# Editing a nanobody against a bacterial DUF559 protein

The target is a bacterial DUF559 domain-containing protein.

Target sequence: MTKNKIIPYKPYLKELARELRKNSTIAKVLLWEQIKARRLGFQFHRQVPMDNYIVDFYCHELMLAIEVDGSTHDDEEAVQLDLKRQQKLGNYGVKFLRFEDVDIKNNVENVVKYIEEYIREIE

Starting nanobody, numbered sequentially along the chain: QVQLVESGGGLVQPGGRLRLSCAASGFTSPILAMQWYRQSPGTERELVAAILLTKGITDYGDSVKGRFTISRDNAKTTVYLEMNSLKPEDTATYYCSAYTSQYLYWGRGTQVTVSS

The predicted pose of the binder on its target:
């Protein structure tokens, strides 16, 4: 078992994460029910502060973030800032899987199978 | 349509003061937190100040602590950045951002230039 890397974060994000957990979207609730309590063999946490950001789900042991994307945006600047966010967190060693909200709502079991397969490739 | 609109930027001398405003409109989900970021050409955006709108908890970047103050209006639709003792290194585009349960939103920015 490897020691978990600690990624620093801004203190206000701890309280923001608590608020986000209270206000979870349906897709995030559906996915959390499938991965909580080490159901995939690894401990995931929800709404995890990192640097200046919060990731939707994160496993410290795998350094794996799972993000639920909600909607398509026309805003090129927002897309570029999101790519820079992922790149910055990637510089800490964080790996990303991203899923559309609708794919989770329509078939969460397929999303979970994809996550399980990915975990087998990186563990 | 969701909008974050920054205002109050400009040219000031070192040691000067500015007050930035960011007005939020068109949000269908509650805004949980608002932030100010800044970016100089060729650099990454850095956090300047943040406020959790529900509890009023604030946080600051190390380089601005004690000089800058973030605050909110009573309606929690506008945040302010009071900038005192401005330095040339504070020169940047200042961006407002807002966290909701679904997304982190960004404004278009306002320019602050500190020059003698």
């Amino acid at each position: 078992m490897t020691k978990n890397k600690i990624i620093p974060y801004k203190p206000y994000l701890k309280e923001l994460a608590r608020e986000l957990r209270k206000n979870s979207t349906i897709a995030k609730v559906l996915l959390w029910e499938q991965i909580k309590a080490r159901r995939l063999g690894f401990q995931f946490h929800r709404q995890v502060p990192m640097d200046n950001y919060i990731v939707d789900f994160y496993c410290h042991e795998l350094m794996l973030a799972i993000e639920v994307d909600g909607s398509t945006h026309d805003d090129e600047e927002a897309v570029q800032l999101d790519l820079k966010r992922q790149q910055k967190l990637g510089n800490y060693g964080v790996k990303f899987l991203r899923f559309e909200d609708v794919d989770i709502k329509n078939n969460v079991e397929n999303v979970v199978k994809y996550i399980e397969e990915y975990i087998r490739e990186i563990e | 349509q969701v909008q974050l609109v920054e205002s109050g930027g400009g040219l000031v001398q070192p040691g000067g003061r500015l007050r930035l405003s960011c007005a939020a409109s068109g949000f269908t989900s509650p805004i949980l937190a608002m932030q100010w970021y800044r970016q100089s050409p060729g650099t990454e955006r850095e956090l300047v100040a943040a406020i959790l709108l529900t509890k009023g908890i604030t946080d600051y970047g190390d380089s601005v602590k004690g000089r800058f103050t973030i605050s909110r209006d009573n309606a929690k639709t506008t945040v302010y950045l009071e900038m005192n003792s401005l330095k040339p290194e504070d020169t940047a585009t200042y961006y407002c951002s807002a966290y909701t349960s679904q997304y982190l939103y960004w404004g278009r920015g306002t320019q602050v230039t500190v020059s003698s």

Every structure and outcome here comes from a computer model of the interface, not from an experiment.

## 1. A33Y

Binder Ala33, in CDR1, rests against target Leu16. What happens when it becomes tyrosine?

Prediction: The variant is a far poorer predicted binder, and the model cannot place it reliably. The space beside Leu16 is probably too tight for a ring. The starting sequence remains the working design.

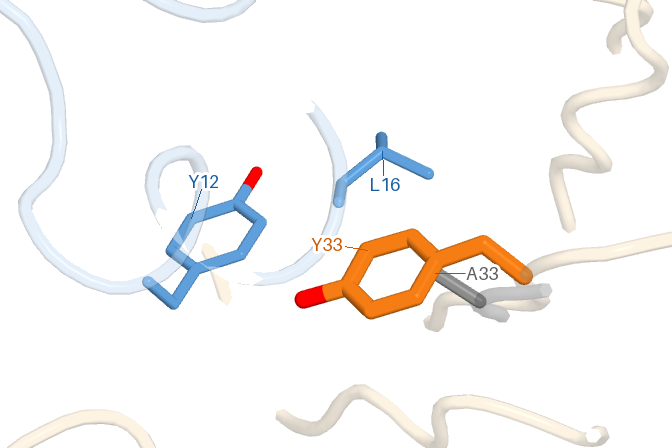
A33Y near target Tyr12 and Leu16, with the old side chain gray, the new one orange and target residues blue. These views use one predicted model apiece and draw its polar contacts as dashes; the text follows the consensus of the predictions, so the two can differ.

## 2. Y99W and S101N

In the binder's CDR3, Tyr99 touches target Leu16 and hydrogen-bonds to the Ile54 backbone. Binder Ser101 touches target Asn23 and bonds through its own backbone to Lys28. How do tryptophan and asparagine compare?

Prediction: The score is about level, and neither edit is kept. Trp99 contacts Leu16 and Ile54 without the hydrogen bond, while Asn101 adds one to the Asn23 backbone. Gain and loss may cancel.

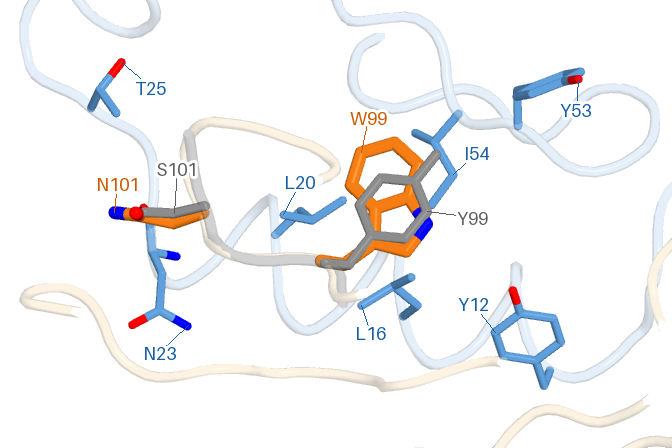
Y99W and S101N with target Leu16, Asn23 and Ile54.

## 3. Y99N and S101N

What if binder Tyr99, against target Leu16 and Ile54, and binder Ser101, against target Asn23 and Lys28, both become asparagine?

Prediction: This variant is a better predicted binder and becomes the working design. Asn101 again bonds to the Asn23 backbone, and Asn99 touches only Leu16. Asparagine outdoes tryptophan at 99 in otherwise identical variants, perhaps through less crowding, but neither edit is tested alone.

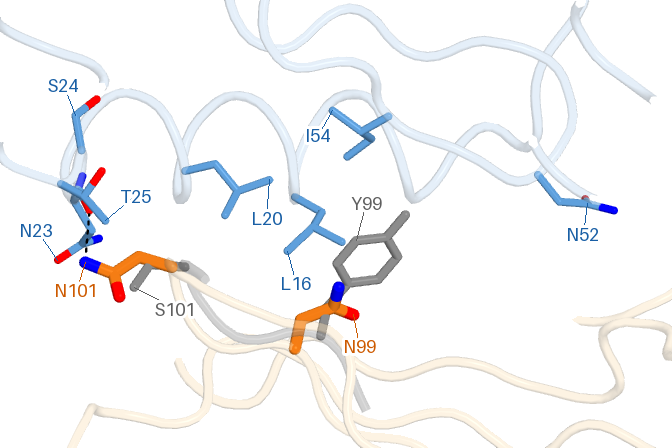
Y99N and S101N with target Leu16, Leu20 and Asn23.

## 4. A33F

How does phenylalanine fare in place of binder Ala33, the neighbor of target Leu16?

Prediction: It is computed to be highly unfavorable, with no dependable binding arrangement. Since it fails like tyrosine without having a hydroxyl, bulk is the likely problem.

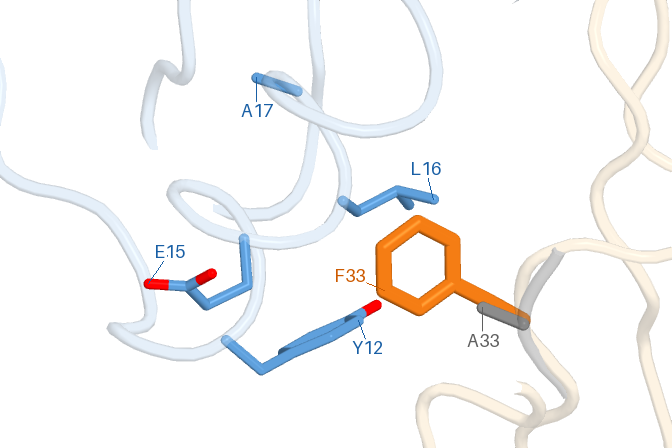
A33F overlaid on the working design's pose, near target Tyr12 and Leu16.

## 5. L32A

Binder Leu32, in CDR1, lies against target Glu19 and Leu20. What does trimming it to alanine do?

Prediction: The edit is computed to be roughly neutral and is not kept. Ala32 only grazes Leu16, Glu19 and Leu20, suggesting that leucine contributes little here.

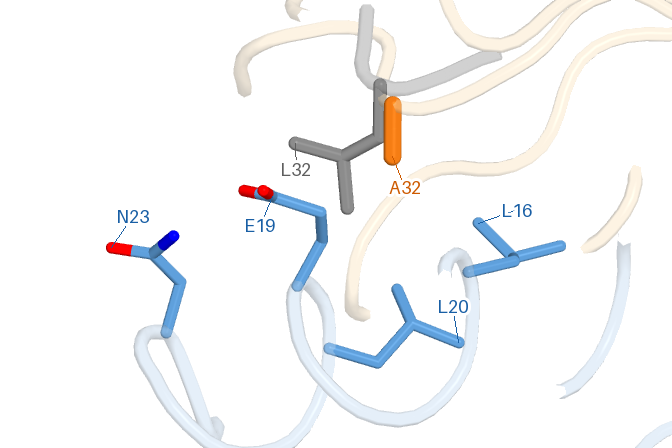
L32A with target Leu16, Glu19 and Leu20.

## 6. Q35V

In the working design, binder Gln35 touches and hydrogen-bonds to target Tyr12. What follows from a switch to valine?

Prediction: The variant is far inferior by the score, and its position on the target is uncertain. Short, nonpolar valine cannot supply that side-chain hydrogen bond, which may help seat Tyr12.

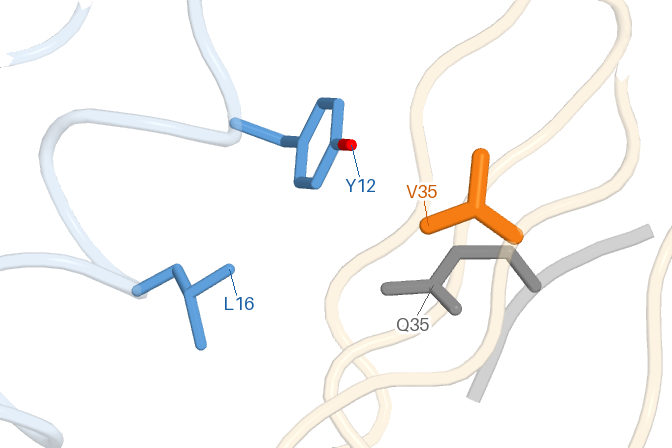
Q35V with target Tyr12 and Leu16.

## 7. L52M

Binder Leu52, in CDR2, sits against target Glu15 and Leu16. How does methionine compare?

Prediction: The two are about even by the score, so leucine stays. Met52 touches the same pair, and either medium-sized hydrophobic side chain appears able to cover this part of the helix.

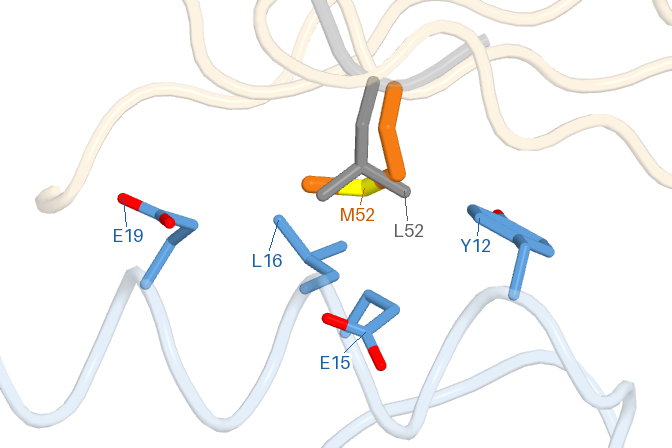
L52M with target Glu15 and Leu16.

## 8. I57L

Binder Ile57, in CDR2, contacts target Glu15. Does moving its branch point, by changing to leucine, matter?

Prediction: Predicted binding is essentially unchanged, and the edit is set aside. Leu57 reaches Tyr12 as well as Glu15, and binder Thr54 now meets target Glu19, but these additions seem to count for little.

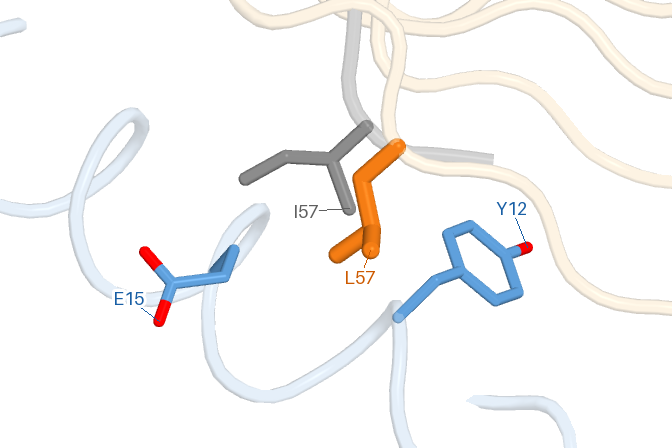
I57L with target Tyr12 and Glu15.

## 9. D59N

Binder Asp59, in CDR2, touches target Tyr12 and hydrogen-bonds to its backbone. What happens with uncharged asparagine?

Prediction: The result is a poorer predicted binder. Asn59 still touches Tyr12 but loses the bond, and binder Ala33, Leu47 and Ile57 lose contacts too. Aspartate's carboxylate, a stronger hydrogen-bond acceptor, probably anchors this region.

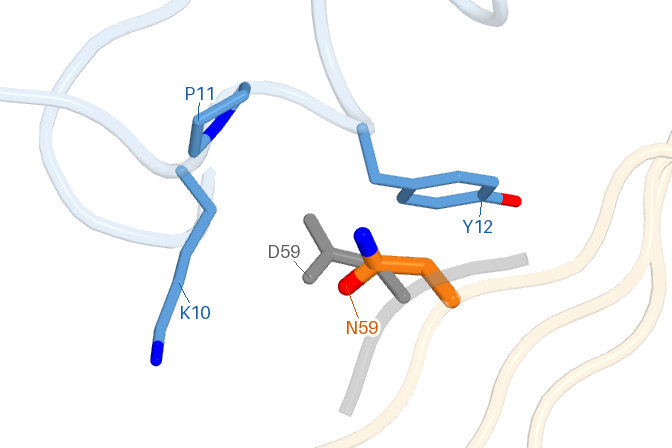
D59N with target Lys10, Pro11 and Tyr12.

## 10. L32F

What comes of putting phenylalanine in place of binder Leu32, against target Glu19 and Leu20?

Prediction: The variant is superior by the score and takes over as the working design. Phe32 keeps both contacts and extends to target Asn23. Unlike neighboring position 33, this site seems to have room for a ring, which covers more of the target.

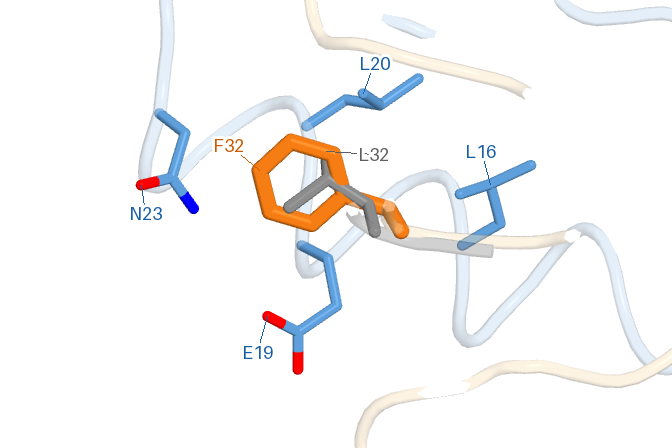
L32F with target Glu19, Leu20 and Asn23.

## 11. N99R

Binder Asn99 touches target Leu16. What does a long, positive arginine do there?

Prediction: The edit is computed to make little difference and is dropped. Arg99 keeps the Leu16 contact, and binder Tyr103 gains a hydrogen bond to the target's Gly70 backbone. Repulsion between Arg99 and nearby target Lys28 may offset that gain.

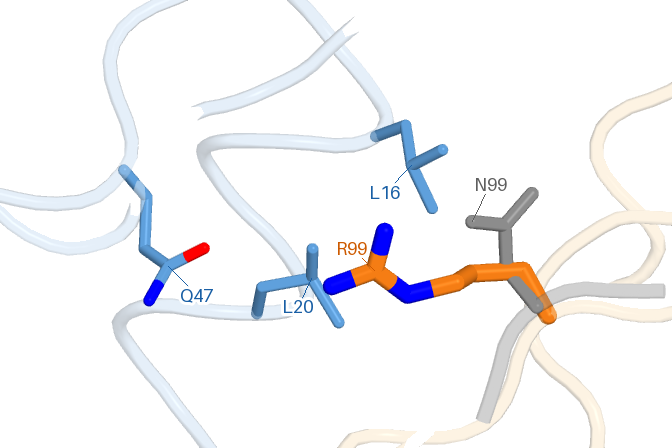
N99R with target Leu16, Leu20 and Gln47.

## 12. D59I

Binder Asp59 now touches target Lys10 and Tyr12, still bonding to the latter's backbone. How does isoleucine fare?

Prediction: It is computed to be strongly unfavorable, and the model settles on no convincing complex. A hydrocarbon side chain cannot accept the hydrogen bond, which likely leaves the target's backbone without a partner.

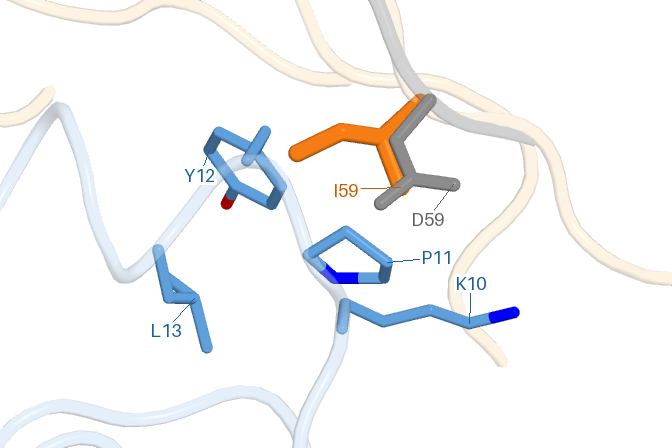
D59I overlaid on the working design's pose, near target Lys10 and Tyr12.

## 13. I57L and D59P

Binder Ile57 contacts target Glu15, and binder Asp59 engages target Lys10 and Tyr12. What if they become leucine and proline?

Prediction: The pair gives a much poorer predicted binder with no trustworthy placement. I57L alone was neutral in an earlier design, so proline is the likelier cause. It removes the carboxylate and may distort the strand.

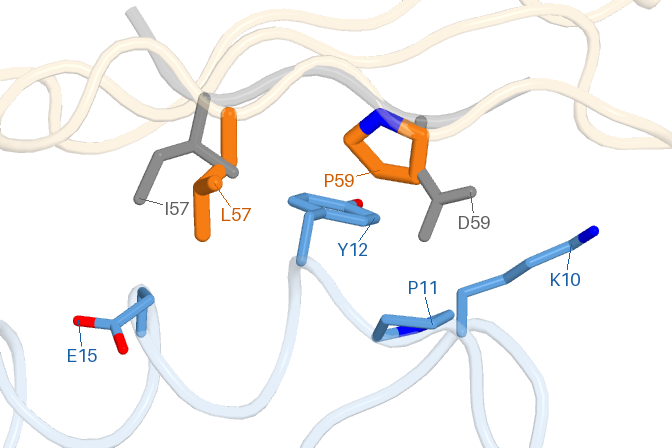
I57L and D59P overlaid on the working design's pose, near target Lys10, Tyr12 and Glu15.

## 14. N101M

Binder Asn101 hydrogen-bonds to the backbone of target Asn23, and through its own backbone to target Lys28. What changes with methionine?

Prediction: By the score, this variant is inferior. Met101 lies along Asn23 and Thr25 and keeps the Lys28 bond, but loses the one to Asn23. Nonpolar contact appears a poor trade on this polar loop.

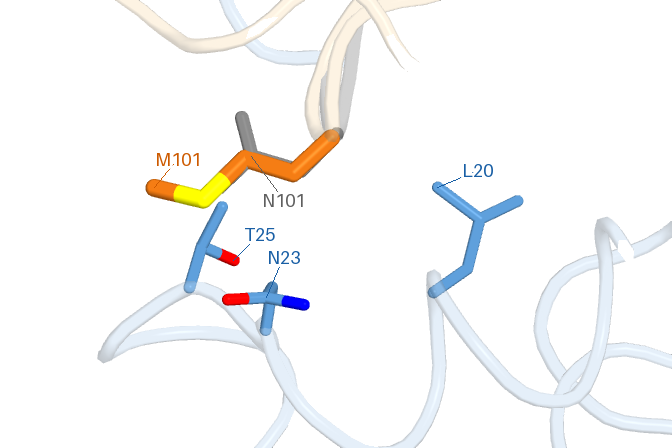
N101M with target Leu20, Asn23 and Thr25.

## 15. F32E and T54L

Binder Phe32 covers target Glu19, Leu20 and Asn23, while binder Thr54 just brushes Glu19. How do glutamate and leucine perform in their places?

Prediction: Together they are computed to be unfavorable. Glu32 hydrogen-bonds to Asn23 but brings negative charge close to Glu19, and Leu54 finds no consistent partner. Repulsion and the lost ring are plausible causes, though the edits cannot be separated.

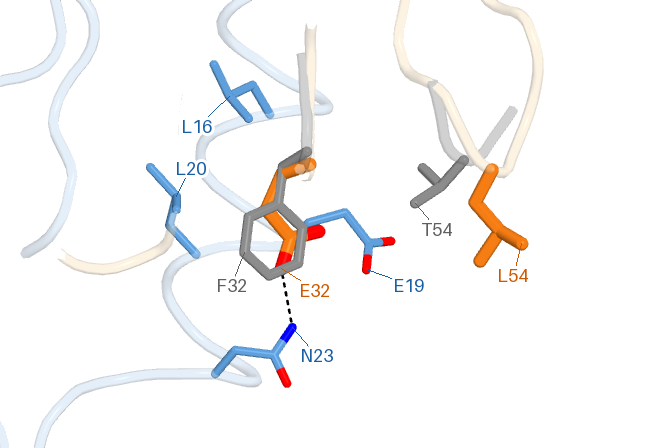
F32E and T54L with target Glu19, Leu20 and Asn23.

## 16. D59V

What if valine replaces binder Asp59, which touches target Lys10 and bonds to the Tyr12 backbone?

Prediction: The variant is markedly inferior by the score, with no clear docking position. Valine is smaller than isoleucine yet also fails, pointing to the missing carboxylate more than to size.

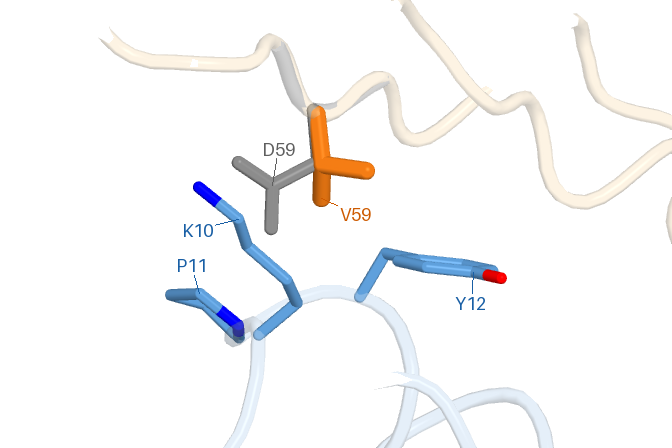
D59V overlaid on the working design's pose, near target Lys10 and Tyr12.

## 17. I57R

Binder Ile57 leans on target Glu15. What is the effect of arginine here?

Prediction: This is a far poorer predicted binder, which the model cannot dock with any certainty. A neighboring acid does not guarantee a salt bridge. The site may need a compact hydrophobic side chain, though there are no reliable contacts to confirm it.

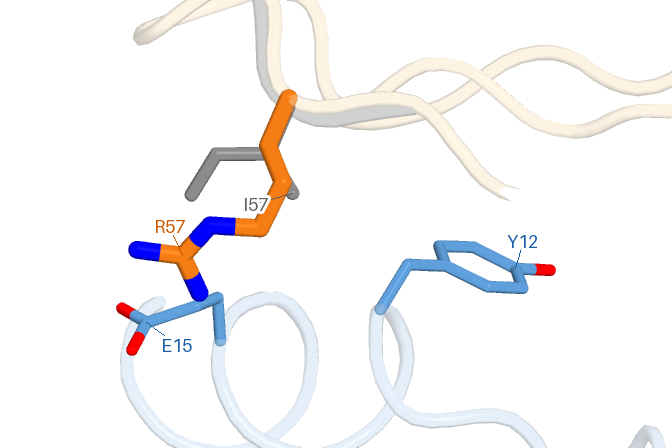
I57R overlaid on the working design's pose, near target Tyr12 and Glu15.

## 18. N101K

How does lysine compare with binder Asn101, which hydrogen-bonds to target Asn23 and Lys28?

Prediction: The edit is computed to be very unfavorable. Like methionine, Lys101 touches Asn23 and Thr25 and keeps only the Lys28 bond. The salt bridge from binder Arg45 to target Glu77 also disappears. That loss, or added positive charge near Lys28, may explain the steeper fall.

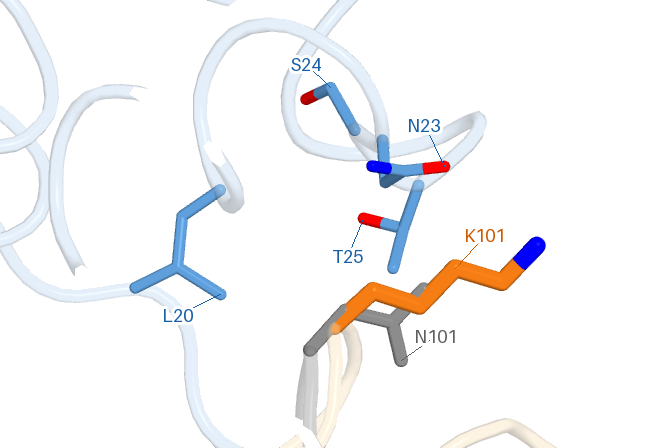
N101K with target Asn23, Ser24 and Thr25.

## 19. T54R

Binder Thr54, in CDR2, only skims target Glu19. What happens when it becomes arginine?

Prediction: The variant is a better predicted binder and is carried forward. Arg54 forms a salt bridge with Glu19, and binder Lys55 gains contact with target Glu15. Arginine probably supplies both the reach and the charge to engage this acidic helix face.

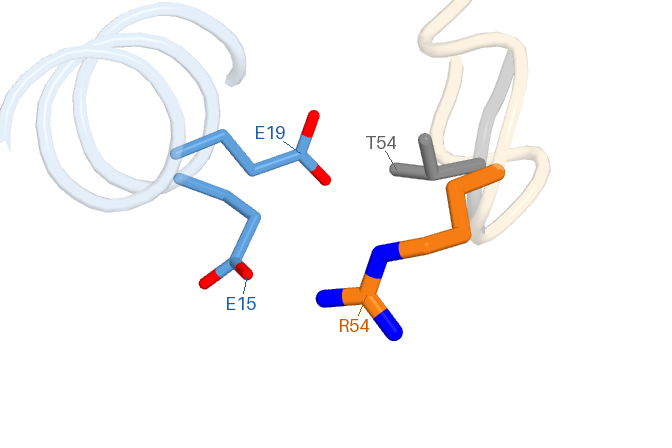
T54R with target Glu15 and Glu19.

## What this target wants from a binder

The best design carries L32F, T54R, Y99N and S101N. It is a far better predicted binder than the start, and its interface is modelled with confidence.

Final sequence: QVQLVESGGGLVQPGGRLRLSCAASGFTSPIFAMQWYRQSPGTERELVAAILLRKGITDYGDSVKGRFTISRDNAKTTVYLEMNSLKPEDTATYYCSANTNQYLYWGRGTQVTVSS

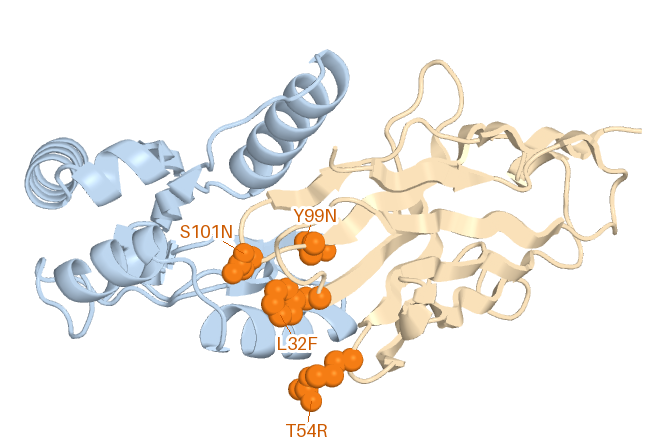
The final complex, with the target pale blue, the binder pale orange and side chains changed from the start as orange spheres.

The predictions favor a close fit along the target helix from Tyr12 to Leu20. Target Tyr12 is best served by binder Asp59 bonding to its backbone and Gln35 to the residue itself. Around target Glu15 and Leu16, the model prefers small Ala33, leucine or methionine at binder position 52, and isoleucine or leucine at 57. An aromatic ring at 32 suits target Leu20 and Asn23.

The target's acids pair with basic binder residues: Glu19 with Arg54, Glu15 with Lys55, and Glu77 with framework Arg45. In CDR3, the predictions favor Asn101 bonding to the target's Asn23 backbone, while position 99 is more tolerant, with asparagine ahead of tryptophan and level with arginine.

On the binder, they argue against rings at 33, valine at 35, arginine at 57, methionine or lysine at 101, and giving up Asp59. Negative charge beside target Glu19 is also suspect, though it is tested only within a paired edit.